# Reading a nanobody interface on a YqcC-like domain

An arginine projects from a helix of our target, a YqcC-like domain-containing protein from Vibrionaceae. It offers a binder two kinds of chemistry: a hydrocarbon stem to rest against and a charged tip that donates hydrogen bonds. We follow a series of nanobody variants at the mostly helical site around it.

Target sequence: MATNTQLVDLLQQLEAQLRHHELWQHTMPSEQALQSTEPFAIDTLHPHEWLQWIFIARMHALVENNQPLPRGFSIEPYFAEAWKQEPHYAELLVTIRTIDELCK

Starting nanobody: DVQLVESGGGLVQAGGSLRLSCAASGFTIKPDSIYWGRQAPGKGREWVSGIIGAYGRIYYADSVKGRFTISRDNAKNTLYLQMNNLKPEDTALYYCARLDYLGRIRIYWGQGTQVTVSS

Here is the predicted structure of the unmutated complex.
């Protein structure tokens, strides 16, 4: 339960950071884009779209359904590579890494 | 089994209002993401509005912002769409959809309810 509270706080922080960097979208991706079978939906979604519409949404759903949180995942490396030329997104990477460490 | 049953559609003059309902069974709406989509004649299906999880994050398509209001009644396990100031462009078959995020995303669609807006 403490882990769920910490996760929700981090997800809210991640949303706030995405909004601050004008990465939070108000147009929902198509049903086809959301149903990609590729890791990180790399074929249909930009990294920030995957965060908003897939990752953040899924993690909230798991908490609200009292489901076990996934453990042992590591998503920060994908974003670190995708944003290696975007130093302005450093705070996003810190938050993402903190989520990875919380769910280790 | 997950089931979604839409109701409340009908024929209405432009400027009028309708309230759609989606009765859900086989899952509890509050902890899951649930959406309204629509399909106009000869067009693809598009998202209209949704409520994401118990935190109530709400989505509206730009074309309906300010005119449509999504809500839910957790005691009745029912999703609503209040549609005001209806336009002929809102004519479509309206669907309720559940997005299941546990694993690969799966979308469960209802059968739809017809909304026809006459000029």
């Amino acid at each position: 339960m403490a882990t769920n509270t910490q996760l929700v706080d981090l997800l809210q922080q991640l949303e706030a950071q995405l909004r601050h960097h004008e990465l939070w979208q108000h147009t929902m991706p198509s049903e086809q884009a959301l149903q990609s079978t590729e890791p990180f939906a790399i074929d249909t979604l930009h990294p920030h779209e995957w965060l908003q519409w897939i990752f953040i949404a899924r993690m909230h759903a798991l908490v609200e359904n009292n489901q076990p949180l996934p453990r042992g995942f590591s998503i920060e490396p994908y974003f670190a590579e995708a944003w290696k030329q975007e130093p302005h997104y450093a705070e996003l990477l810190v938050t993402i890494r903190t989520i990875d460490e919380l769910c280790k | 089994d997950v089931q979604l049953v839409e109701s409340g559609g009908g024929l209405v003059q432009a400027g009028g209002s309708l309230r759609l309902s989606c009765a859900a069974s086989g899952f509890t709406i509050k902890p899951d993401s649930i959406y309204w989509g629509r399909q106009a004649p000869g067009k693809g299906r598009e998202w209209v509005s949704g409520i994401i999880g118990a935190y109530g994050r709400i989505y509206y398509a730009d074309s309906v912002k300010g005119r449509f209001t999504i809500s839910r009644d957790n005691a009745k396990n029912t999703l609503y769409l209040q549609m005001n100031n209806l336009k002929p462009e809102d004519t479509a078959l309206y669907y309720c959809a559940r997005l299941d995020y546990l694993g690969r995303i799966r979308i469960y669609w209802g059968q739809g309810t017809q909304v026809t807006v006459s000029s």

Nothing here is measured in a lab: the structures are predicted, and each effect reflects how a model rates the interface. Numbering runs sequentially along each chain and follows no antibody scheme.

The arginine is target R58, and it meets CDR3, the binder's third antigen-binding loop. CDR1 and CDR2 reach target M28 and E64, while the framework covers target M28 and E31. Each step makes one swap in the current lead, the best design so far, and is compared with it.

## Contacts along CDR2 and CDR3

We begin with I52E in CDR2, which is predicted to weaken binding greatly. The isoleucine has no consistent partner on the target, yet with glutamate the model cannot place the nanobody reliably. Lost contacts do not explain this. One possibility is that the new charge is poorly accommodated in this loop. The starting design remains the current lead.

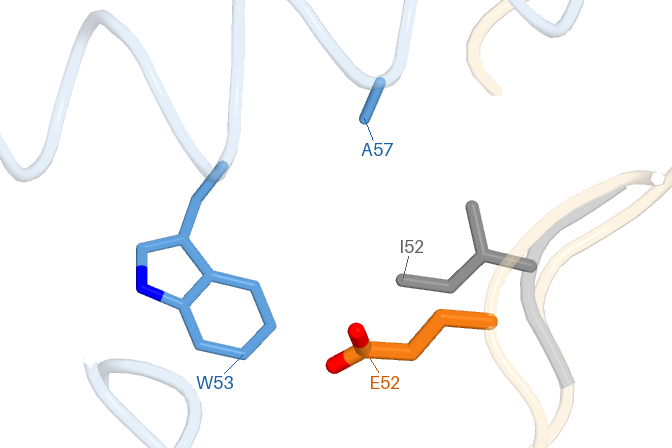
Binder swap I52E near target W53 and A57, with the old side chain in gray, the new one in orange and target residues in blue. Only one of the repeated predictions is pictured each time, with dashes for its possible hydrogen bonds; only those that persist from model to model count as bonds in the text.

With I107L in CDR3, predicted affinity is far lower, and the swap is dropped. The isoleucine rests against target E31 and Q35, whereas the leucine variant has no dependable docked structure. The two residues are the same size, but isoleucine branches closer to the backbone, which suggests that shape matters here.

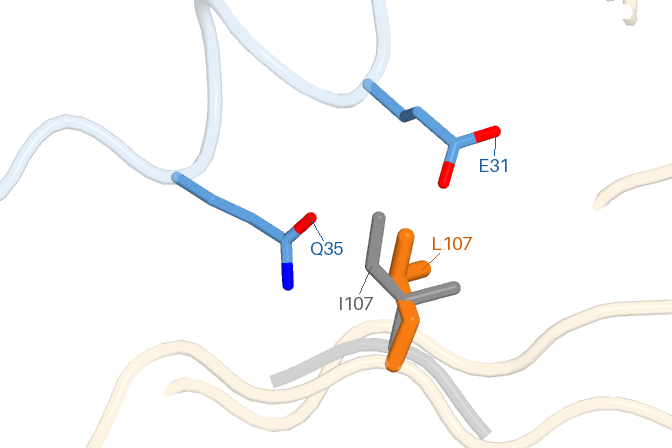
Binder swap I107L, overlaid on the current lead's pose beside target E31 and Q35.

The CDR3 swap Y101K is predicted to weaken binding sharply and is not kept. The tyrosine lies against target A57, R58 and A61, and its backbone forms a hydrogen bond with that arginine. With lysine, no convincing complex emerges. A flexible chain is probably a poor substitute for a flat ring over two alanines, and it would also bring a positive charge near target R58.

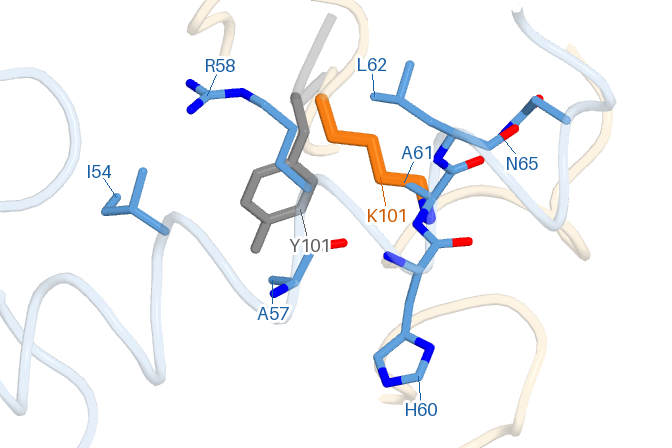
Binder swap Y101K, overlaid on the current lead's pose near target A57, R58 and A61.

Y101W, at the same position, also gives much lower predicted affinity. Tryptophan is aromatic, but the model cannot settle on a placement to replace the tyrosine's fit against target A57, R58 and A61. The double ring may be too bulky for this face of the helix, and tyrosine stays.

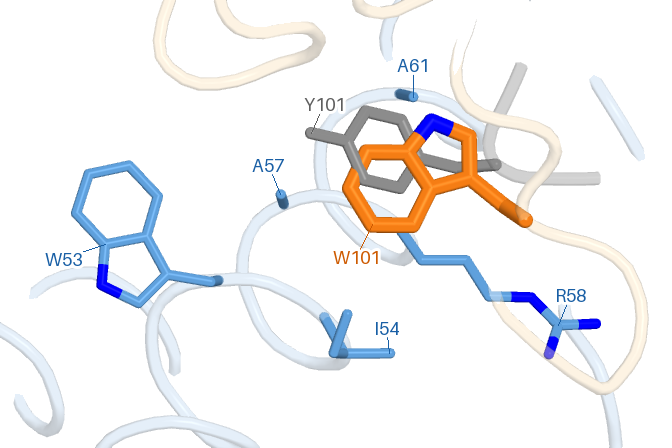
Binder swap Y101W among target W53, I54, A57, R58 and A61.

Back in CDR2, Y59M brings a large fall in predicted affinity and is set aside. The tyrosine leans on T27 and M28 in a target loop, while the methionine variant's position on the target is uncertain. Methionine is hydrophobic too, so the missing feature may be the ring's broad, rigid surface or its hydroxyl.

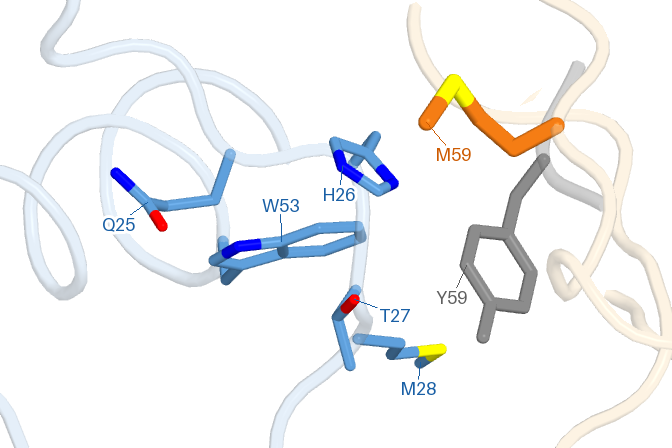
Binder swap Y59M, overlaid on the current lead's pose near target H26, T27, M28 and W53.

## The helix face around target H60 and E64

A54N in CDR2 leaves predicted affinity about the same. The alanine sits against target E64, which the asparagine only grazes. In the framework, binder W47 gains contact with target L34, and binder W109 gains a hydrogen bond to target E31. These shifts bring no clear net benefit, so the current lead keeps alanine.

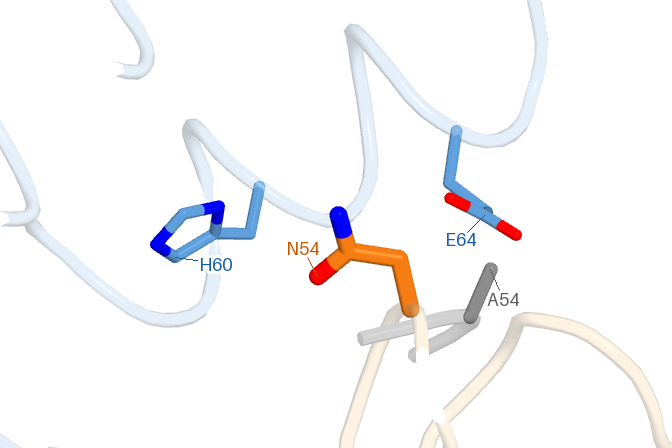
Binder swap A54N beside target H60 and E64.

The neighboring swap G53V is predicted to strengthen binding, and this variant becomes the current lead. Glycine has no side chain and makes no lasting contact here, whereas valine fits against target H60, A61 and E64. It probably fills unused space along the helix. Notice that histidine and glutamate, though polar, have carbon-rich surfaces that a small hydrophobic group can cover.

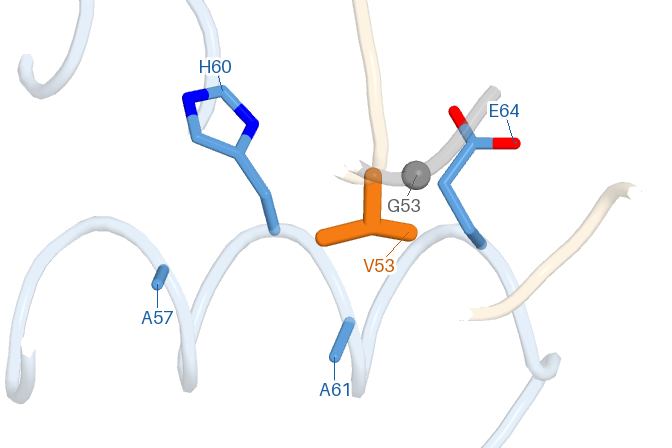
Binder swap G53V with target A57, H60, A61 and E64.

## The flanks of CDR3 and the CDR1 edge

Predicted affinity is higher with L99I in CDR3, which joins G53V in the current lead. Both side chains only brush target M28 and L34, so direct contacts do not explain the gain. Elsewhere in the loop, the backbone of binder I107 gains a hydrogen bond to target Q35. Branching near the backbone at position 99 may favor a loop shape that allows this bond.

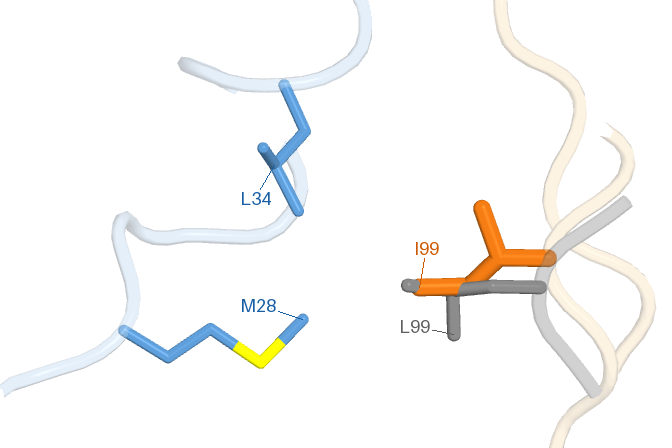
Binder swap L99I near target M28 and L34.

In CDR1, P31L makes no appreciable difference to predicted binding. In the current lead the proline rests on target E64, while the leucine instead makes a backbone hydrogen bond to target N65. One modest interaction seems to substitute for another, and proline is retained.

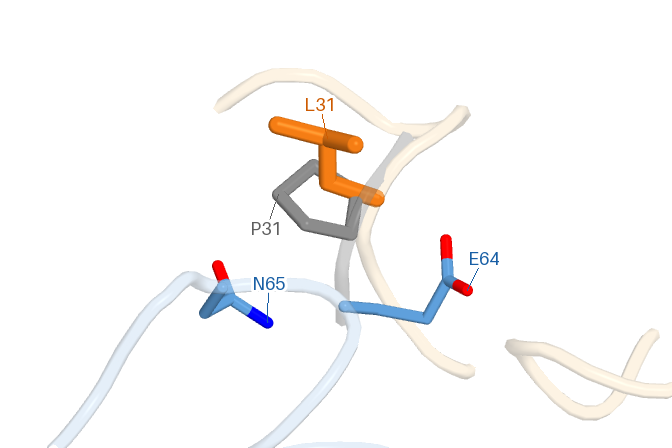
Binder swap P31L beside target E64 and N65.

The next step, I107Y in CDR3, is predicted to weaken binding severely and is discarded. The isoleucine now combines packing against target E31 and Q35 with its backbone hydrogen bond, but the tyrosine variant cannot be docked with confidence. Bulk may contribute, although leucine also fares badly here without being larger. Together, the two swaps point to a need for isoleucine's particular shape.

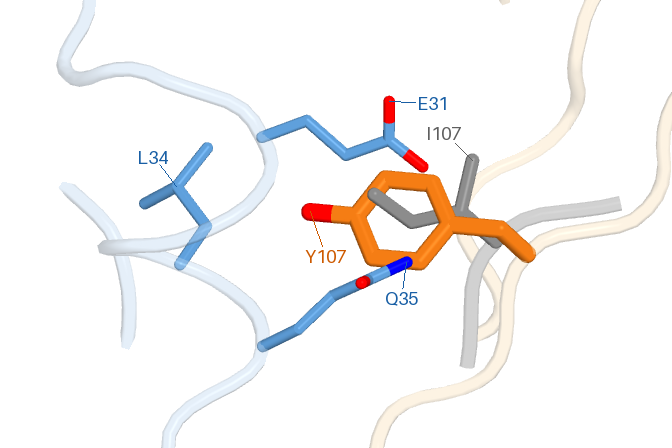
Binder swap I107Y with target E31, L34 and Q35.

Nearby in CDR3, I105S lowers predicted affinity, so the current lead stands. The isoleucine nestles against target L34 and I54, a natural match of hydrophobic side chains. Serine only skims target L34, Q35 and R58, and the backbone hydrogen bond from binder G103 to target R58 disappears. The small polar residue probably leaves the patch poorly covered and loosens the adjoining loop.

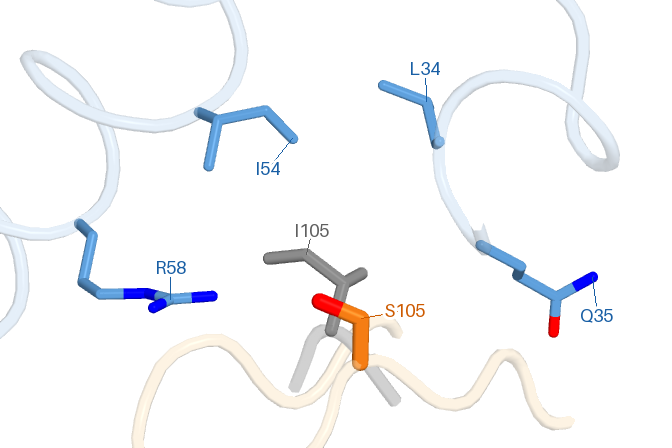
Binder swap I105S among target L34, Q35, I54 and R58.

## Along the helix from target W53 to N65

With I52V in CDR2, predicted affinity is essentially unchanged, and the swap is not carried forward. In the current lead the isoleucine makes glancing contact with target W53, while the shorter valine has no regular partner. The backbone hydrogen bond between binder I107 and target Q35 also goes. Its loss at little apparent cost cautions us against crediting that bond alone for the effect of L99I.

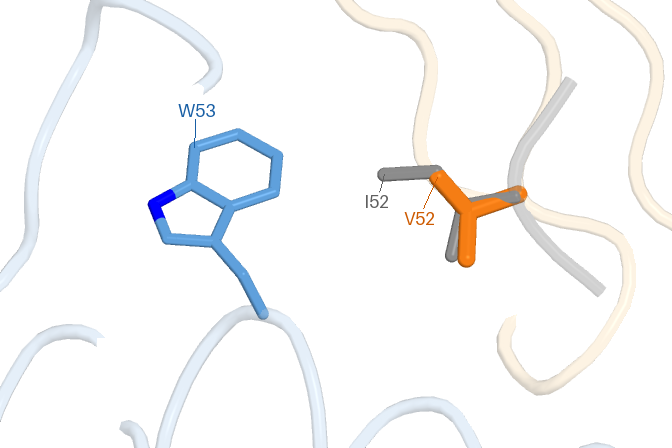
Binder swap I52V near target W53.

I99W in CDR3 is predicted to weaken binding by a wide margin, and isoleucine stays. Light contact with target M28 and L34 might suggest room for a larger residue, but tryptophan yields no trustworthy complex. It may crowd either the target or its own loop. A side chain with little target contact can still be tightly constrained.

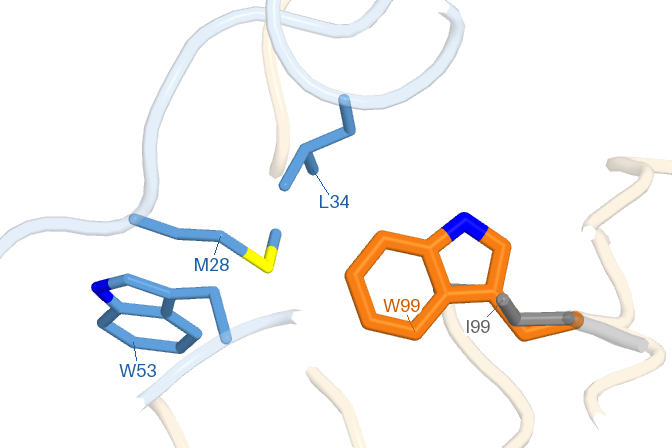
Binder swap I99W with target M28, L34 and W53.

Predicted binding holds about level with P31S in CDR1, and the current lead is unchanged. Like leucine, serine trades the proline's contact with target E64 for a backbone hydrogen bond to target N65. Binder L102 gains packing against target A61 and N65, while binder I107 loses its backbone bond to target Q35. Three quite different residues perform alike at position 31, suggesting that its side chain matters little.

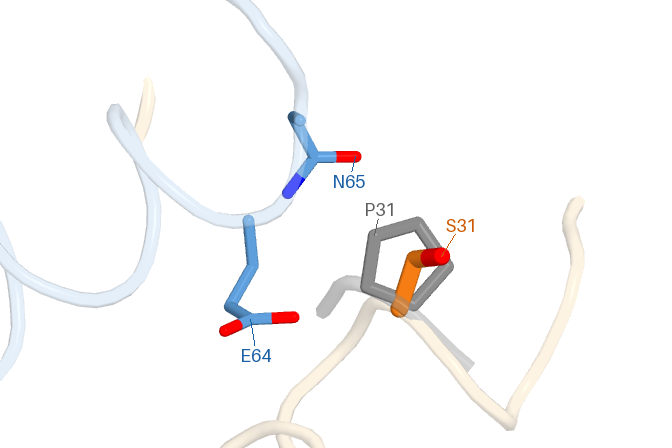
Binder swap P31S beside target E64 and N65.

For I105W in CDR3, predicted affinity is much lower, and the swap is dropped. The isoleucine's fit against target L34 and I54 gives way to a complex the model cannot define. Read alongside serine, this suggests a space suited to a medium hydrophobic residue, with serine offering too little and tryptophan too much.

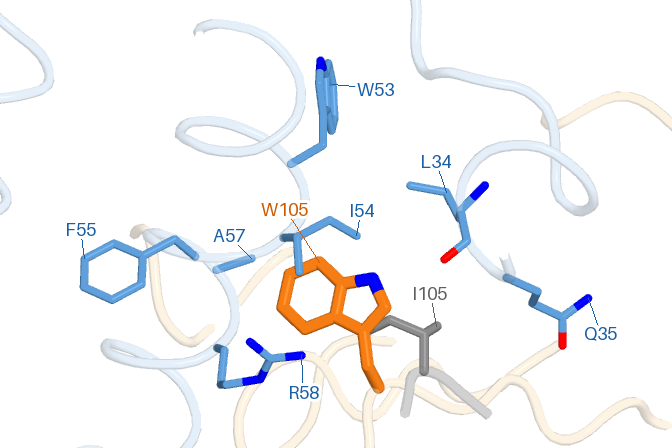
Binder swap I105W, overlaid on the current lead's pose near target L34, W53, I54 and R58.

Y101D in CDR3 is predicted to weaken binding drastically, so tyrosine remains. Aspartate might look like a partner for target R58, but the variant finds no reliable placement. A short, charged side chain probably cannot replace the ring's packing across target A57, R58 and A61, and stripping water from a carboxylate is costly.

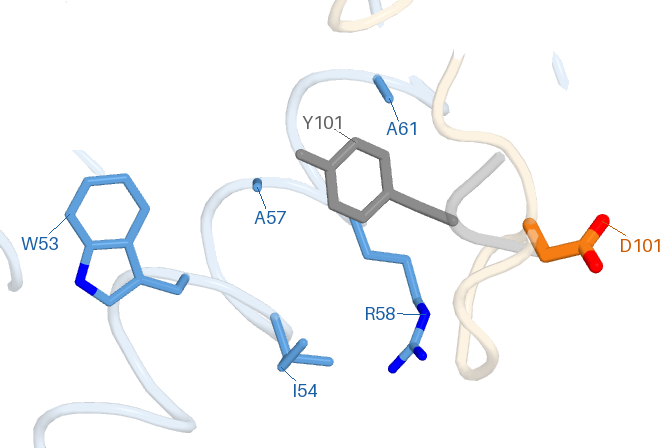
Binder swap Y101D, overlaid on the current lead's pose near target A57, R58 and A61.

Applied to the current lead, I52E in CDR2 is predicted to strengthen binding greatly, and it is carried forward. Glutamate, like the isoleucine it replaces, only grazes target W53, while binder L102 gains contact with target A61. These small changes do not account for so large an effect.

The same swap causes a large predicted loss in the starting design. The two backgrounds differ only by G53V and L99I, so one or both must change how the glutamate is received. Perhaps the adjacent valine holds CDR2 in a shape that suits the charge, but no variant separates the two contributions.

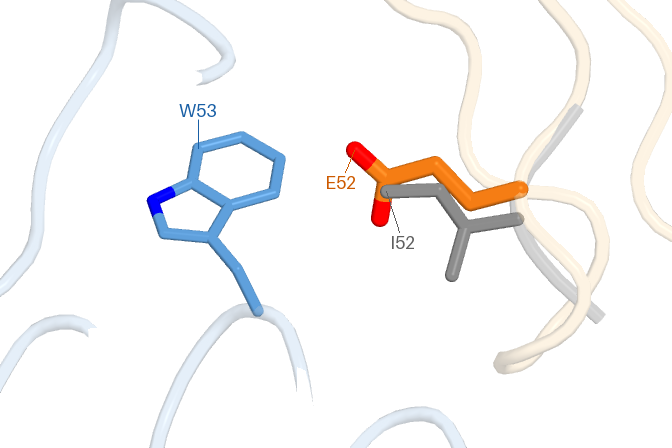
Binder swap I52E near target W53.

Y101W, repeated in this background, gives far lower predicted affinity and is not kept. The tyrosine still lies across target A57, R58 and A61 with its backbone bond to the arginine, and tryptophan again leaves the docking unresolved. The preference holds in both backgrounds, consistent with a close local fit around the single ring.

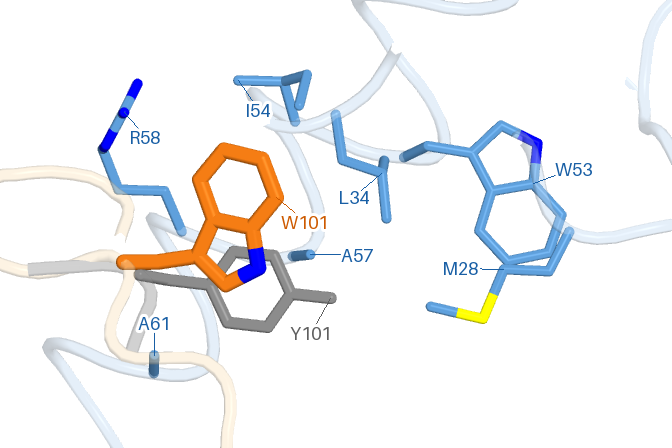
Binder swap Y101W, overlaid on the current lead's pose near target W53, A57, R58 and A61.

## The interface as a whole

The best design of the series carries I52E, G53V and L99I. Its predicted affinity is far higher than that of the start, and its interface is modelled with confidence.

Final nanobody: DVQLVESGGGLVQAGGSLRLSCAASGFTIKPDSIYWGRQAPGKGREWVSGIEVAYGRIYYADSVKGRFTISRDNAKNTLYLQMNNLKPEDTALYYCARIDYLGRIRIYWGQGTQVTVSS

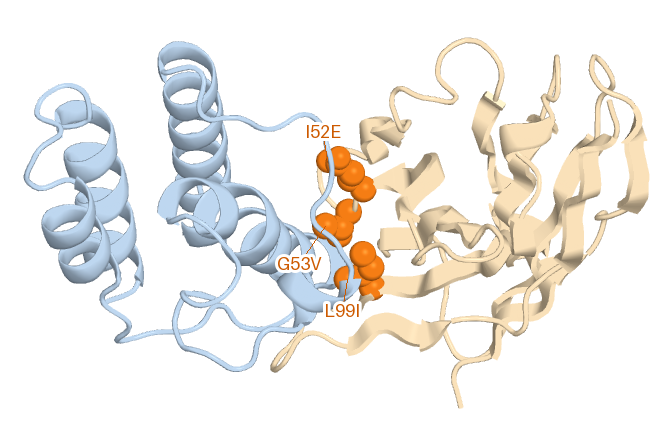
The whole final complex, with the target in pale blue, the binder in pale orange and the side chains that differ from the start as orange spheres.

The predictions favor a closely fitted CDR3. Binder Y101 covers target A57, R58 and A61, and the backbones of binder Y101 and G103 both hydrogen-bond to the arginine. Isoleucine is preferred at binder position 105, against target I54, at 107, against target E31 and Q35, and at 99, where it may shape the loop.

In CDR2, they favor valine at 53 against target H60, A61 and E64, and tyrosine at 59 against target T27 and M28. Glutamate at binder position 52 is favored only in the background carrying V53 and I99. The modelled interface also includes salt bridges from binder R45 to target E31 and from binder R57 to target E15, with binder W47 and W109 against target E31, although no swap tests these residues.

Binder positions 31 and 54 tolerate the swaps tried without clear gain. The predictions argue against replacing the binder's tyrosines at 59 and 101, putting large aromatic rings at 99, 105 or 107, making 105 small and polar, or moving the branch point at 107. Overall, they favor a binder that lays tyrosine rings and compact, branched hydrophobic side chains closely against this target.